Mutating an antibody Fv against a DUF3618 domain-containing protein

The antibody covered a helical, highly charged surface of a DUF3618 domain-containing protein from Streptomycetaceae. Arginines, glutamates and aspartates were mixed there with small glycine and serine residues. Everything said here about structures, contacts and binding came from computational prediction, not from measurement.

Target sequence, possibly one domain of the full protein: MVDAVGEAERQVRENALPKARDSARERVPEKEEAALLGALAGLVESIGELAGAVGGRVTNRGTARTYTGAGRRLRSEAGNLRGDEDETAARSR

Starting Fv: VH: QVQLVQSGAEVKKPGASVKVSCKASGYTFTRYYINWVRQAPGQGLEWMGEISPKYDITYYDEKFQGRVTMTRDTSISTAYMELSRLRSDDTAVYYCARPRGGGDTALLYWGQGTTVTVSS VL: DIQMTQSPSFLSASVGDRVTITCRASQSISNYLAWYQQKPEKAPKRLIYKASTLQSGVPSRFSGSGSGTEFTLTISSLQPEDFATYYCQQSYNTPLTFGQGTKLEIK

The two are predicted to dock like this:
Amino acid sequence: MVDAVGEAERQVRENALPKARDSARERVPEKEEAALLGALAGLVESIGELAGAVGGRVTNRGTARTYTGAGRRLRSEAGNLRGDEDETAARSR
Amino acid sequence: QVQLVQSGAEVKKPGASVKVSCKASGYTFTRYYINWVRQAPGQGLEWMGEISPKYDITYYDEKFQGRVTMTRDTSISTAYMELSRLRSDDTAVYYCARPRGGGDTALLYWGQGTTVTVSS
Amino acid sequence: DIQMTQSPSFLSASVGDRVTITCRASQSISNYLAWYQQKPEKAPKRLIYKASTLQSGVPSRFSGSGSGTEFTLTISSLQPEDFATYYCQQSYNTPLTFGQGTKLEIK
């Protein structure tokens, strides 16, 4: 688990972030914009799920509450990034 | 429109189990956690736990740990809550509920409630 | 667990009165606070979320304020249909917790 989380963090830090900062000279292509923003929202959601899962495995109750609470808030924020509103979600289906 | 429709009222004896269903419609079922909340007669609201329909991951309030099991069937957009070793003080209305989403973690959509009566 | 304490537990008021209900959290919950109205035999109905945001379709006489540990629900001009029990709920951390409720009776 630690190795996998570390690799994910490294990919964001060493690959995604530098490319995003360099894009000041280039716009994201229109046909890729939705996919990119969706992937970012999905990443945030996955981190939220991971925080909750890790929180469920720690012994210290205060730490567990912190991680499960943060996980819940991150999952909600991922919905915000996707534009998940009651009407939007209903229309999507 | 988002709807959560729950199974009908149940009467149980102490020591039995009850399983309440919550059928969701009007949204992508796997996108939101389903929460379970109960209310004893004349009493306040008590959160029991929540389940991720996507990952089948559960979080229970400690007071129910060991007696509650939350499950789901994504093929029929239905969540379930099972409470075992029932006692008379488990008599309550049981609600399923879903948050709004979009940065808002509080519950918005509620099922109609399922009355569970535990009596000898 | 984050404890939520409501006051008052019971409130009697007349139509047209301004009514205030308070809710205190045992630790900071930022603005992760919602208010619900519940009538007999009904599921709770959300009035306010994020401490001060009015839920769509809720009359503007309802308002919420506060952040951190202290929150208020205000009904600016009480109507007969506002007879109900009111609950606050924190959704900052699990377990989600509710206040004990405030039963509002119309004189």

Residues are numbered sequentially along each chain, not by an antibody scheme. Those marked VH or VL belong to the binder, and all others to the target. Each candidate was made from the template, meaning the best design so far, beginning with the starting Fv.

The first candidate, VH D104N + VH A106K, was a poorer predicted binder than the template. In CDR-H3, the backbone of VH D104 had hydrogen-bonded to target S76, while VH A106 had made no lasting contact. The mutant could not be placed reliably on the target, so its contacts offered no explanation.

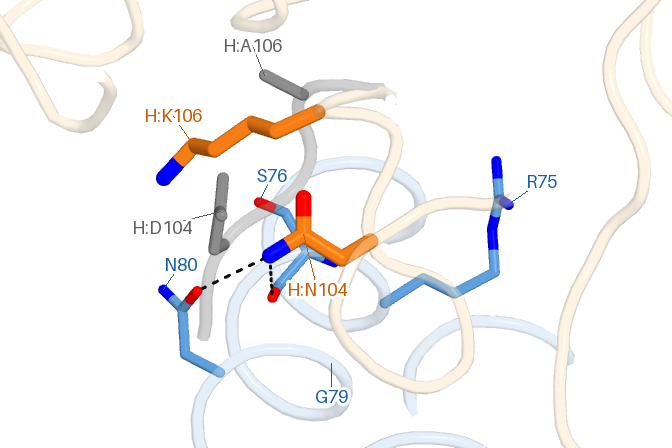
VH D104N + VH A106K near target R75, S76, G79 and N80, with the old binder overlaid on the new pose, old side chains gray, new ones orange and target residues blue. These views use one predicted model apiece and draw its polar contacts as dashes; a bond that most other predictions lack is treated as absent in the text.

VH G101R + VL S91A + VL Y92S was predicted to diminish binding. Where glycine had only grazed target S76, VH R101 formed salt bridges with E45 and D84, but it also came close to the like charge of R82. VL S92 kept the backbone hydrogen bond to target R73 without the tyrosine's packing, VL A91 gave up a faint contact with R72, and VH E50 lost its salt bridge to R75. Repulsion and lost contacts may have outweighed the new charge pairs.

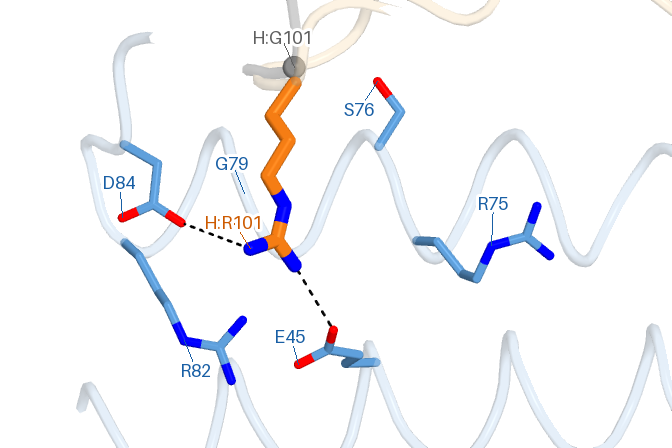
VH G101R with target E45, S76, R82 and D84.

The CDR-H3 pair VH R100N + VH G103S was less likely to bind, by the model. VH R100 had made a salt bridge with target E85, and the backbone of VH G103 had hydrogen-bonded to S76. No dependable pose emerged to show what replaced these contacts.

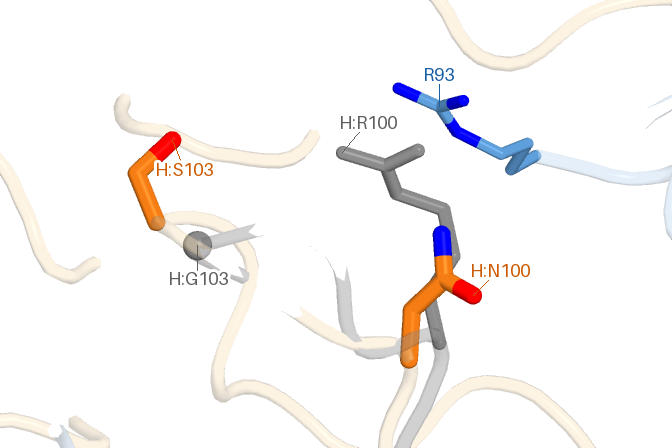
VH R100N + VH G103S with target R93, the old binder overlaid on the new pose.

VH A106K + VL Y92F + VL T94D was a better predicted binder and became the template. In CDR-L3, VL D94 traded the threonine's hydrogen bond to target T68 for a salt bridge with R72, and VL F92 held R73 as the tyrosine had. VH K106 added a hydrogen bond to target S76. The pose shifted, bringing VH R31 and VH Y32 to target D86 and rearranging the packing around E49. An acid plausibly suited the arginine-rich stretch facing CDR-L3, although the gain could not be assigned to one mutation.

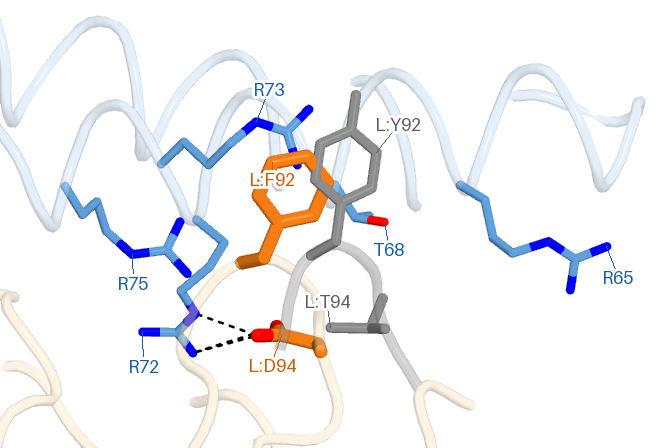
VL Y92F + VL T94D with target R65, T68, R72, R73 and R75.

On this template, VH Y33F + VL F92N was predicted to be deleterious. In CDR-H1, VH F33 still lay against target R75 but lacked the hydroxyl that had bonded to E49. VL N92 kept the backbone hydrogen bond to target R73 and lost the packing, as serine had earlier. This suggested that a ring at VL 92 was useful against the arginine, though the missing hydroxyl could also have mattered.

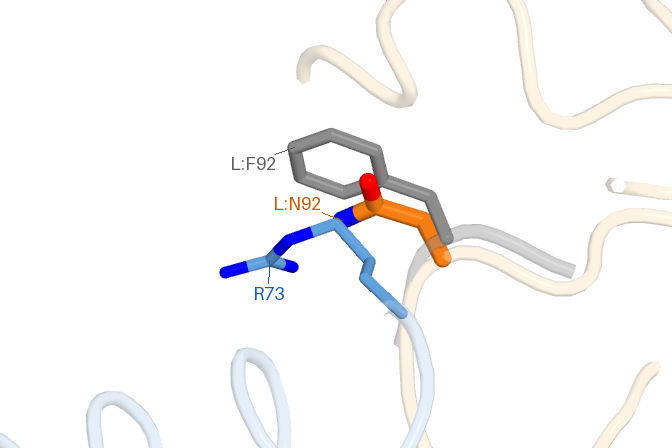
VL F92N beside target R73.

With VH K106G + VL N93D, the Fv was expected to be a weaker binder. VL D93 turned a hydrogen bond to target R73 into a salt bridge. The glycine, however, removed the lysine's bond to target S76, and VH R31 parted from D86. These and other VH losses may have exceeded anything gained in CDR-L3.

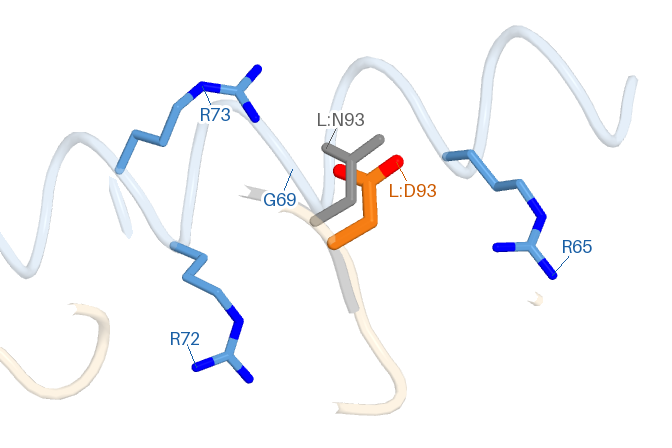
VL N93D with target R65, G69, R72 and R73.

VH G102S + VH D104L gave a poorer predicted binder. VH S102 hydrogen-bonded to target E45 and R82, which the glycine had only brushed. VH L104 rested against target S76, G79 and E85 but lost the aspartate's hydrogen bond to S76. The pose moved, breaking the links from VH R31 to target E85 and D86 and from VH Y32 to D86, so the local gains seemed to come at the expense of CDR-H1.

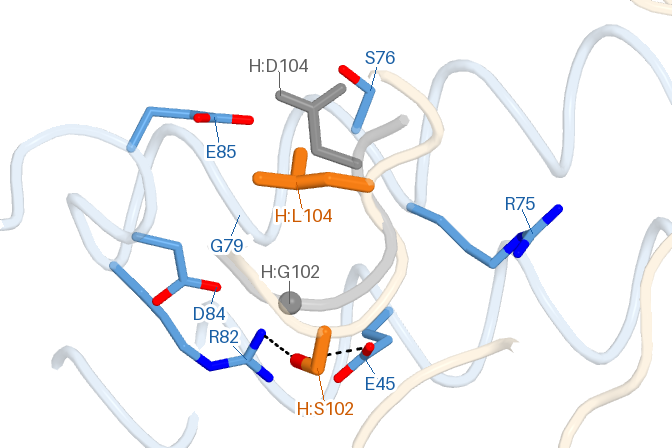
VH G102S + VH D104L with target E45, S76, G79, R82 and E85.

VH R100Y + VH L108D was predicted to boost binding and was carried forward. Neither new CDR-H3 residue touched the target steadily, whereas VH R100 had formed salt bridges with target D84 and E87. In the shifted pose, VH Y55 of CDR-H2 packed against target E45 and hydrogen-bonded to S46, while VH D104 left S76. Direct contacts did not explain the gain, which may have come from a change in how the loops were seated.

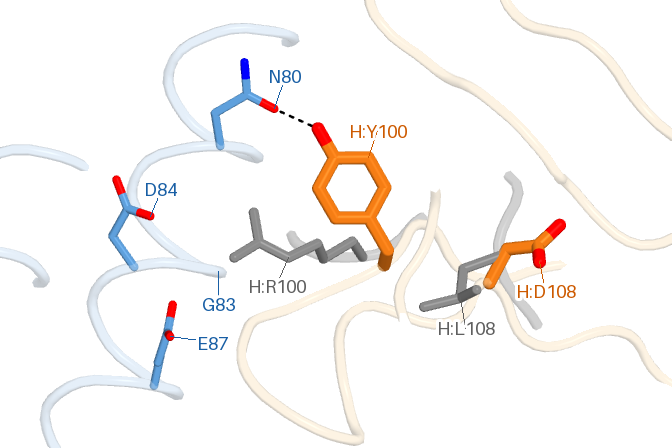
VH R100Y + VH L108D with target N80, G83, D84 and E87.

The combination VH L107M + VL N93D was predicted to be neutral, and the template was kept. Neither leucine nor methionine at VH 107 engaged the target. VL D93 replaced the hydrogen bond to target R73 with salt bridges to R65 and R73, to no evident benefit. Exposed charge pairs often gain little, because both partners must give up water to form them.

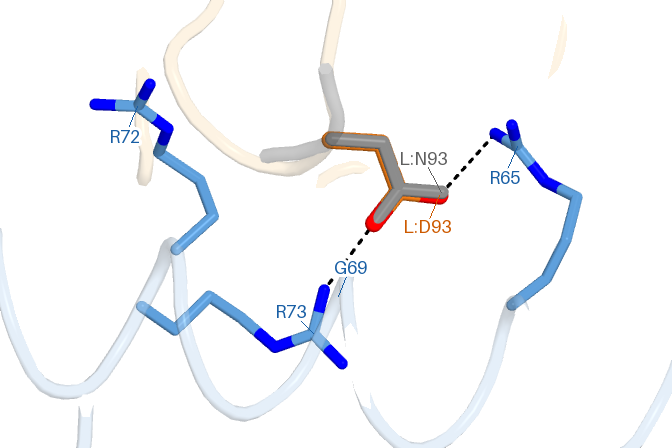
VL N93D among target R65, G69, R72 and R73.

By the model, VH G101A + VL D94E was less likely to bind. VH A101 packed against target R82, where the glycine had lightly touched G83. VL E94 kept the salt bridge to target R72 and added packing, but the pose shifted and CDR-H1 again lost its bonds to E85 and D86. Either the longer acid or the extra methyl group in CDR-H3 could have displaced the Fv.

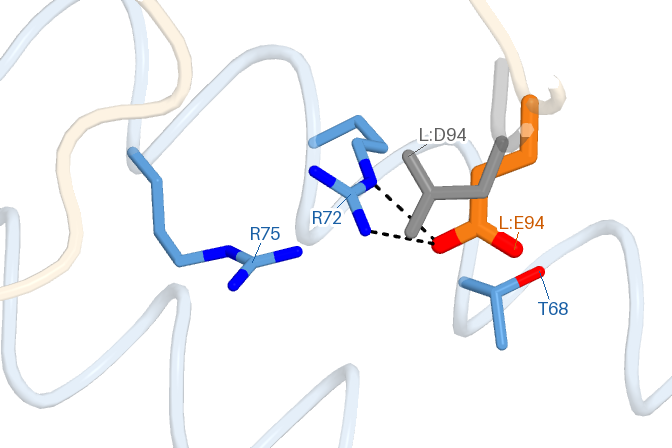
VL D94E with target T68, R72 and R75.

VH D56N + VH P99T + VH D104N was expected to be a stronger binder and became the template. The backbone of VH N104 hydrogen-bonded to target S76, which the aspartate had no longer reached, while VH 56 and VH 99 made no steady contact before or after. Elsewhere, VH K54 gained a salt bridge with target E45 and VH Y100 settled against G83, though VH E50 lost its bridge to R75. Removing acidic groups and a proline may have helped the loops fit a partly acidic surface. The template now held both mutations of the first candidate, so their effect apparently depended on the surrounding sequence.

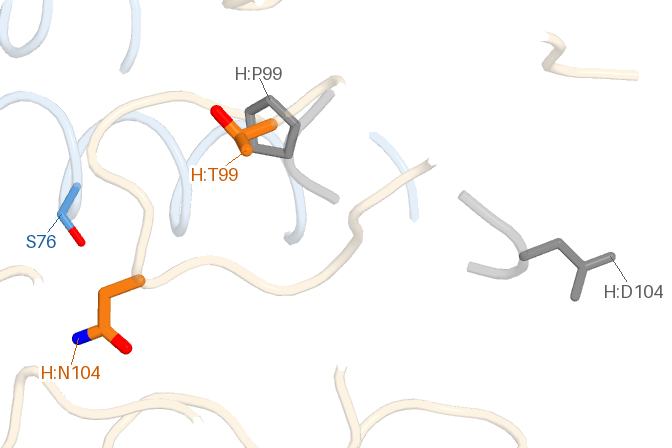
VH P99T + VH D104N with target S76, the old binder overlaid on the new pose.

VH R31K + VL D94S was a far poorer predicted binder. VH R31 had bridged to target E85 and D86, but the lysine held no steady contact despite having the same charge. VL S94 only skimmed target R65, T68 and R72, without the aspartate's salt bridge. The pose shifted and CDR-H2 lost contacts with target E45. Releasing charge pairs at both ends of the site probably accounted for the size of the drop.

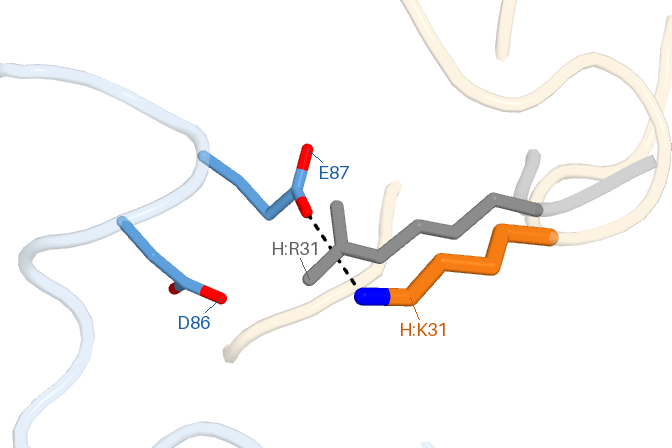
VH R31K with target D86 and E87, the old binder overlaid on the new pose.

The candidate with VH T105G + VL D94Q was predicted to be strongly deleterious. VH T105 had packed against target S76 and G79, and VL D94 had paired with R72. The new pose was too uncertain to interpret. A large drop had again accompanied loss of the charge at VL 94, but each time alongside another mutation.

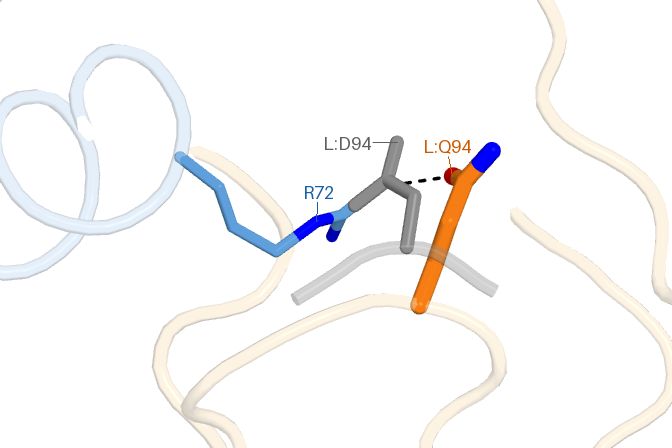
VL D94Q with target R72.

Introducing VH E50Q + VL N93D was predicted to diminish binding. In CDR-H2, VH Q50 reduced a salt bridge with target R72 to a hydrogen bond, while VL D93 made the opposite exchange at R73. The bonds from VH K54 to target E45 and from VH N104 to S76 also disappeared. Because VL N93D had been tolerated in another pairing, the lost charge at VH 50 was the likelier cause.

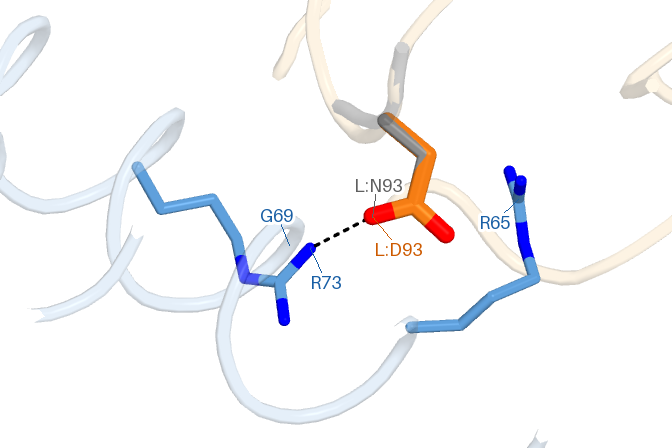
VL N93D with target R65, G69 and R73.

VH Y33A + VH K106R was expected to be a weaker binder. The alanine lost both the hydrogen bond to target E49 and the packing against R75. VH R106 preserved the lysine's salt bridge with target E87 and also leaned on D86, but in the shifted pose CDR-H2 lost contacts with E45. Together with the earlier phenylalanine, this pointed to a role for the whole tyrosine at VH 33, without isolating it.

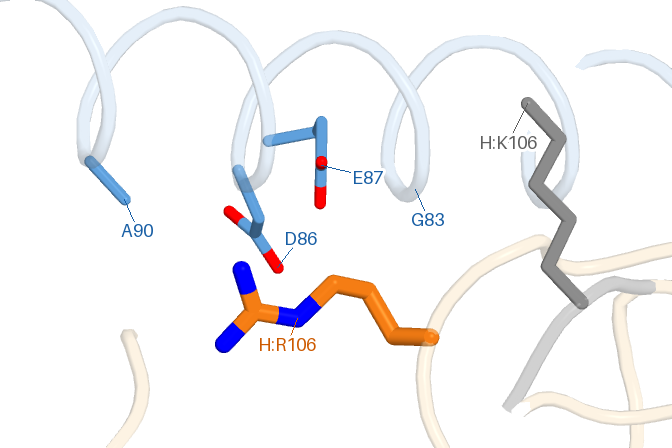
VH K106R with target G83, D86, E87 and A90, the old binder overlaid on the new pose.

VL I29V + VL Q55E + VL N93D was about as likely to bind as the template, by the model, and was not adopted. VL 29 and VL 55 had no steady target contact in either form. VL D93 lost the hydrogen bond to target R73 and this time only brushed the nearby arginines. A new hydrogen bond from VL K50 to target N80 may have helped offset this and the lost bond between VH N104 and S76.

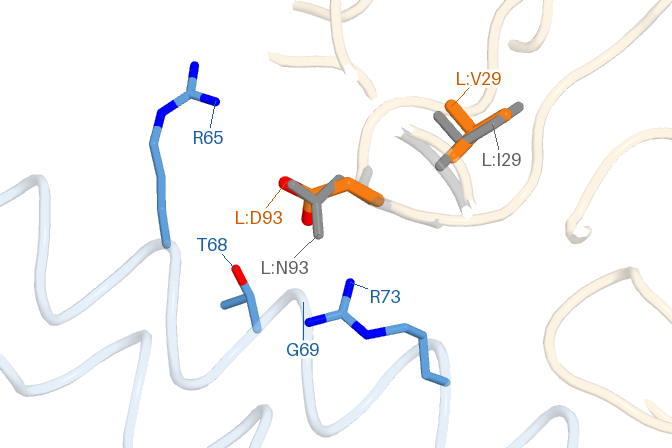
VL I29V + VL N93D with target R65, T68, G69 and R73.

VH N104S + VL N93W made the Fv a poorer predicted binder. VH S104 lacked the backbone bond to target S76, and VL W93 packed against R65 instead of hydrogen-bonding to R73. VH K54 also lost its salt bridge with target E45. The added bulk, and some new contacts elsewhere, apparently did not make up for these polar bonds.

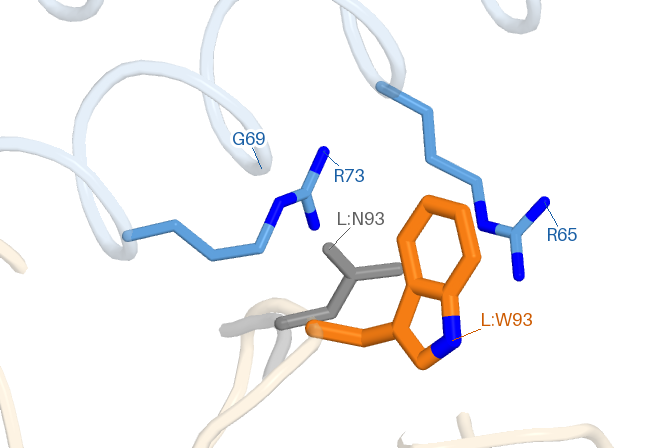
VL N93W with target R65, G69 and R73.

VH G102N + VL L96D was predicted to diminish binding sharply. VH G102 had lightly touched target R72, R75 and S76, and VL L96 had packed against R72. No reliable pose was found for the mutant. Crowding at the glycine, or a charge in place of a leucine where VH and VL usually meet, were possible causes that the contacts could not confirm.

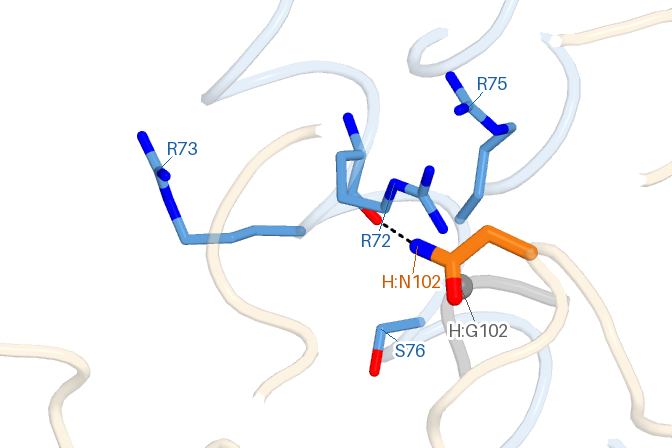
VH G102N with target R72, R73, R75 and S76.

The best design overall was the template formed by adding VH D56N + VH P99T + VH D104N. It also carried VH R100Y + VH A106K + VH L108D + VL Y92F + VL T94D from earlier steps. It was a far better predicted binder than the starting Fv, and its interface was modelled with moderate confidence.

Final Fv: VH: QVQLVQSGAEVKKPGASVKVSCKASGYTFTRYYINWVRQAPGQGLEWMGEISPKYNITYYDEKFQGRVTMTRDTSISTAYMELSRLRSDDTAVYYCARTYGGGNTKLDYWGQGTTVTVSS VL: DIQMTQSPSFLSASVGDRVTITCRASQSISNYLAWYQQKPEKAPKRLIYKASTLQSGVPSRFSGSGSGTEFTLTISSLQPEDFATYYCQQSFNDPLTFGQGTKLEIK

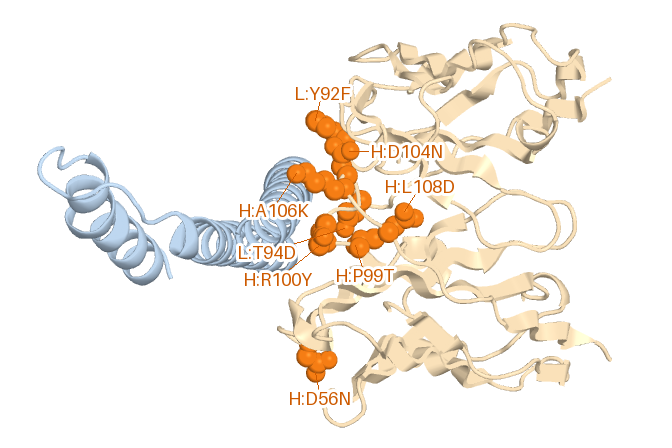
The whole final complex, with the target pale blue, the binder pale orange and side chains that differ from the start as orange spheres.

Against this target, the predictions favored a binder that met each charged patch with the opposite charge and laid aromatic rings along the arginines. Target R72 was best served by acids at VH 50 and VL 94, preferably aspartate at the latter, with VL L96 packed against it. Target R73 suited an aromatic residue at VL 92 and a small polar one at VL 93, while tyrosine at VH 33 reached both E49 and R75. On the acidic patches, VH R31 paired with target E85 and D86, VH K106 with E87, and VH K54 with E45. VH Y100, VH N104 and VH T105 covered the small residues from target S76 to G83.

Since mutations always came in groups, these preferences remained inferences. The predictions disfavored candidates that removed the acids around target R72, trimmed the side chains at VH 33 or VL 92, replaced the glycines at VH 101 to 103, or put an acid at VL 96. They also gave little reward for extra salt bridges or hydrogen bonds when CDR-H1 lost contact with target D86 or CDR-H2 with E45.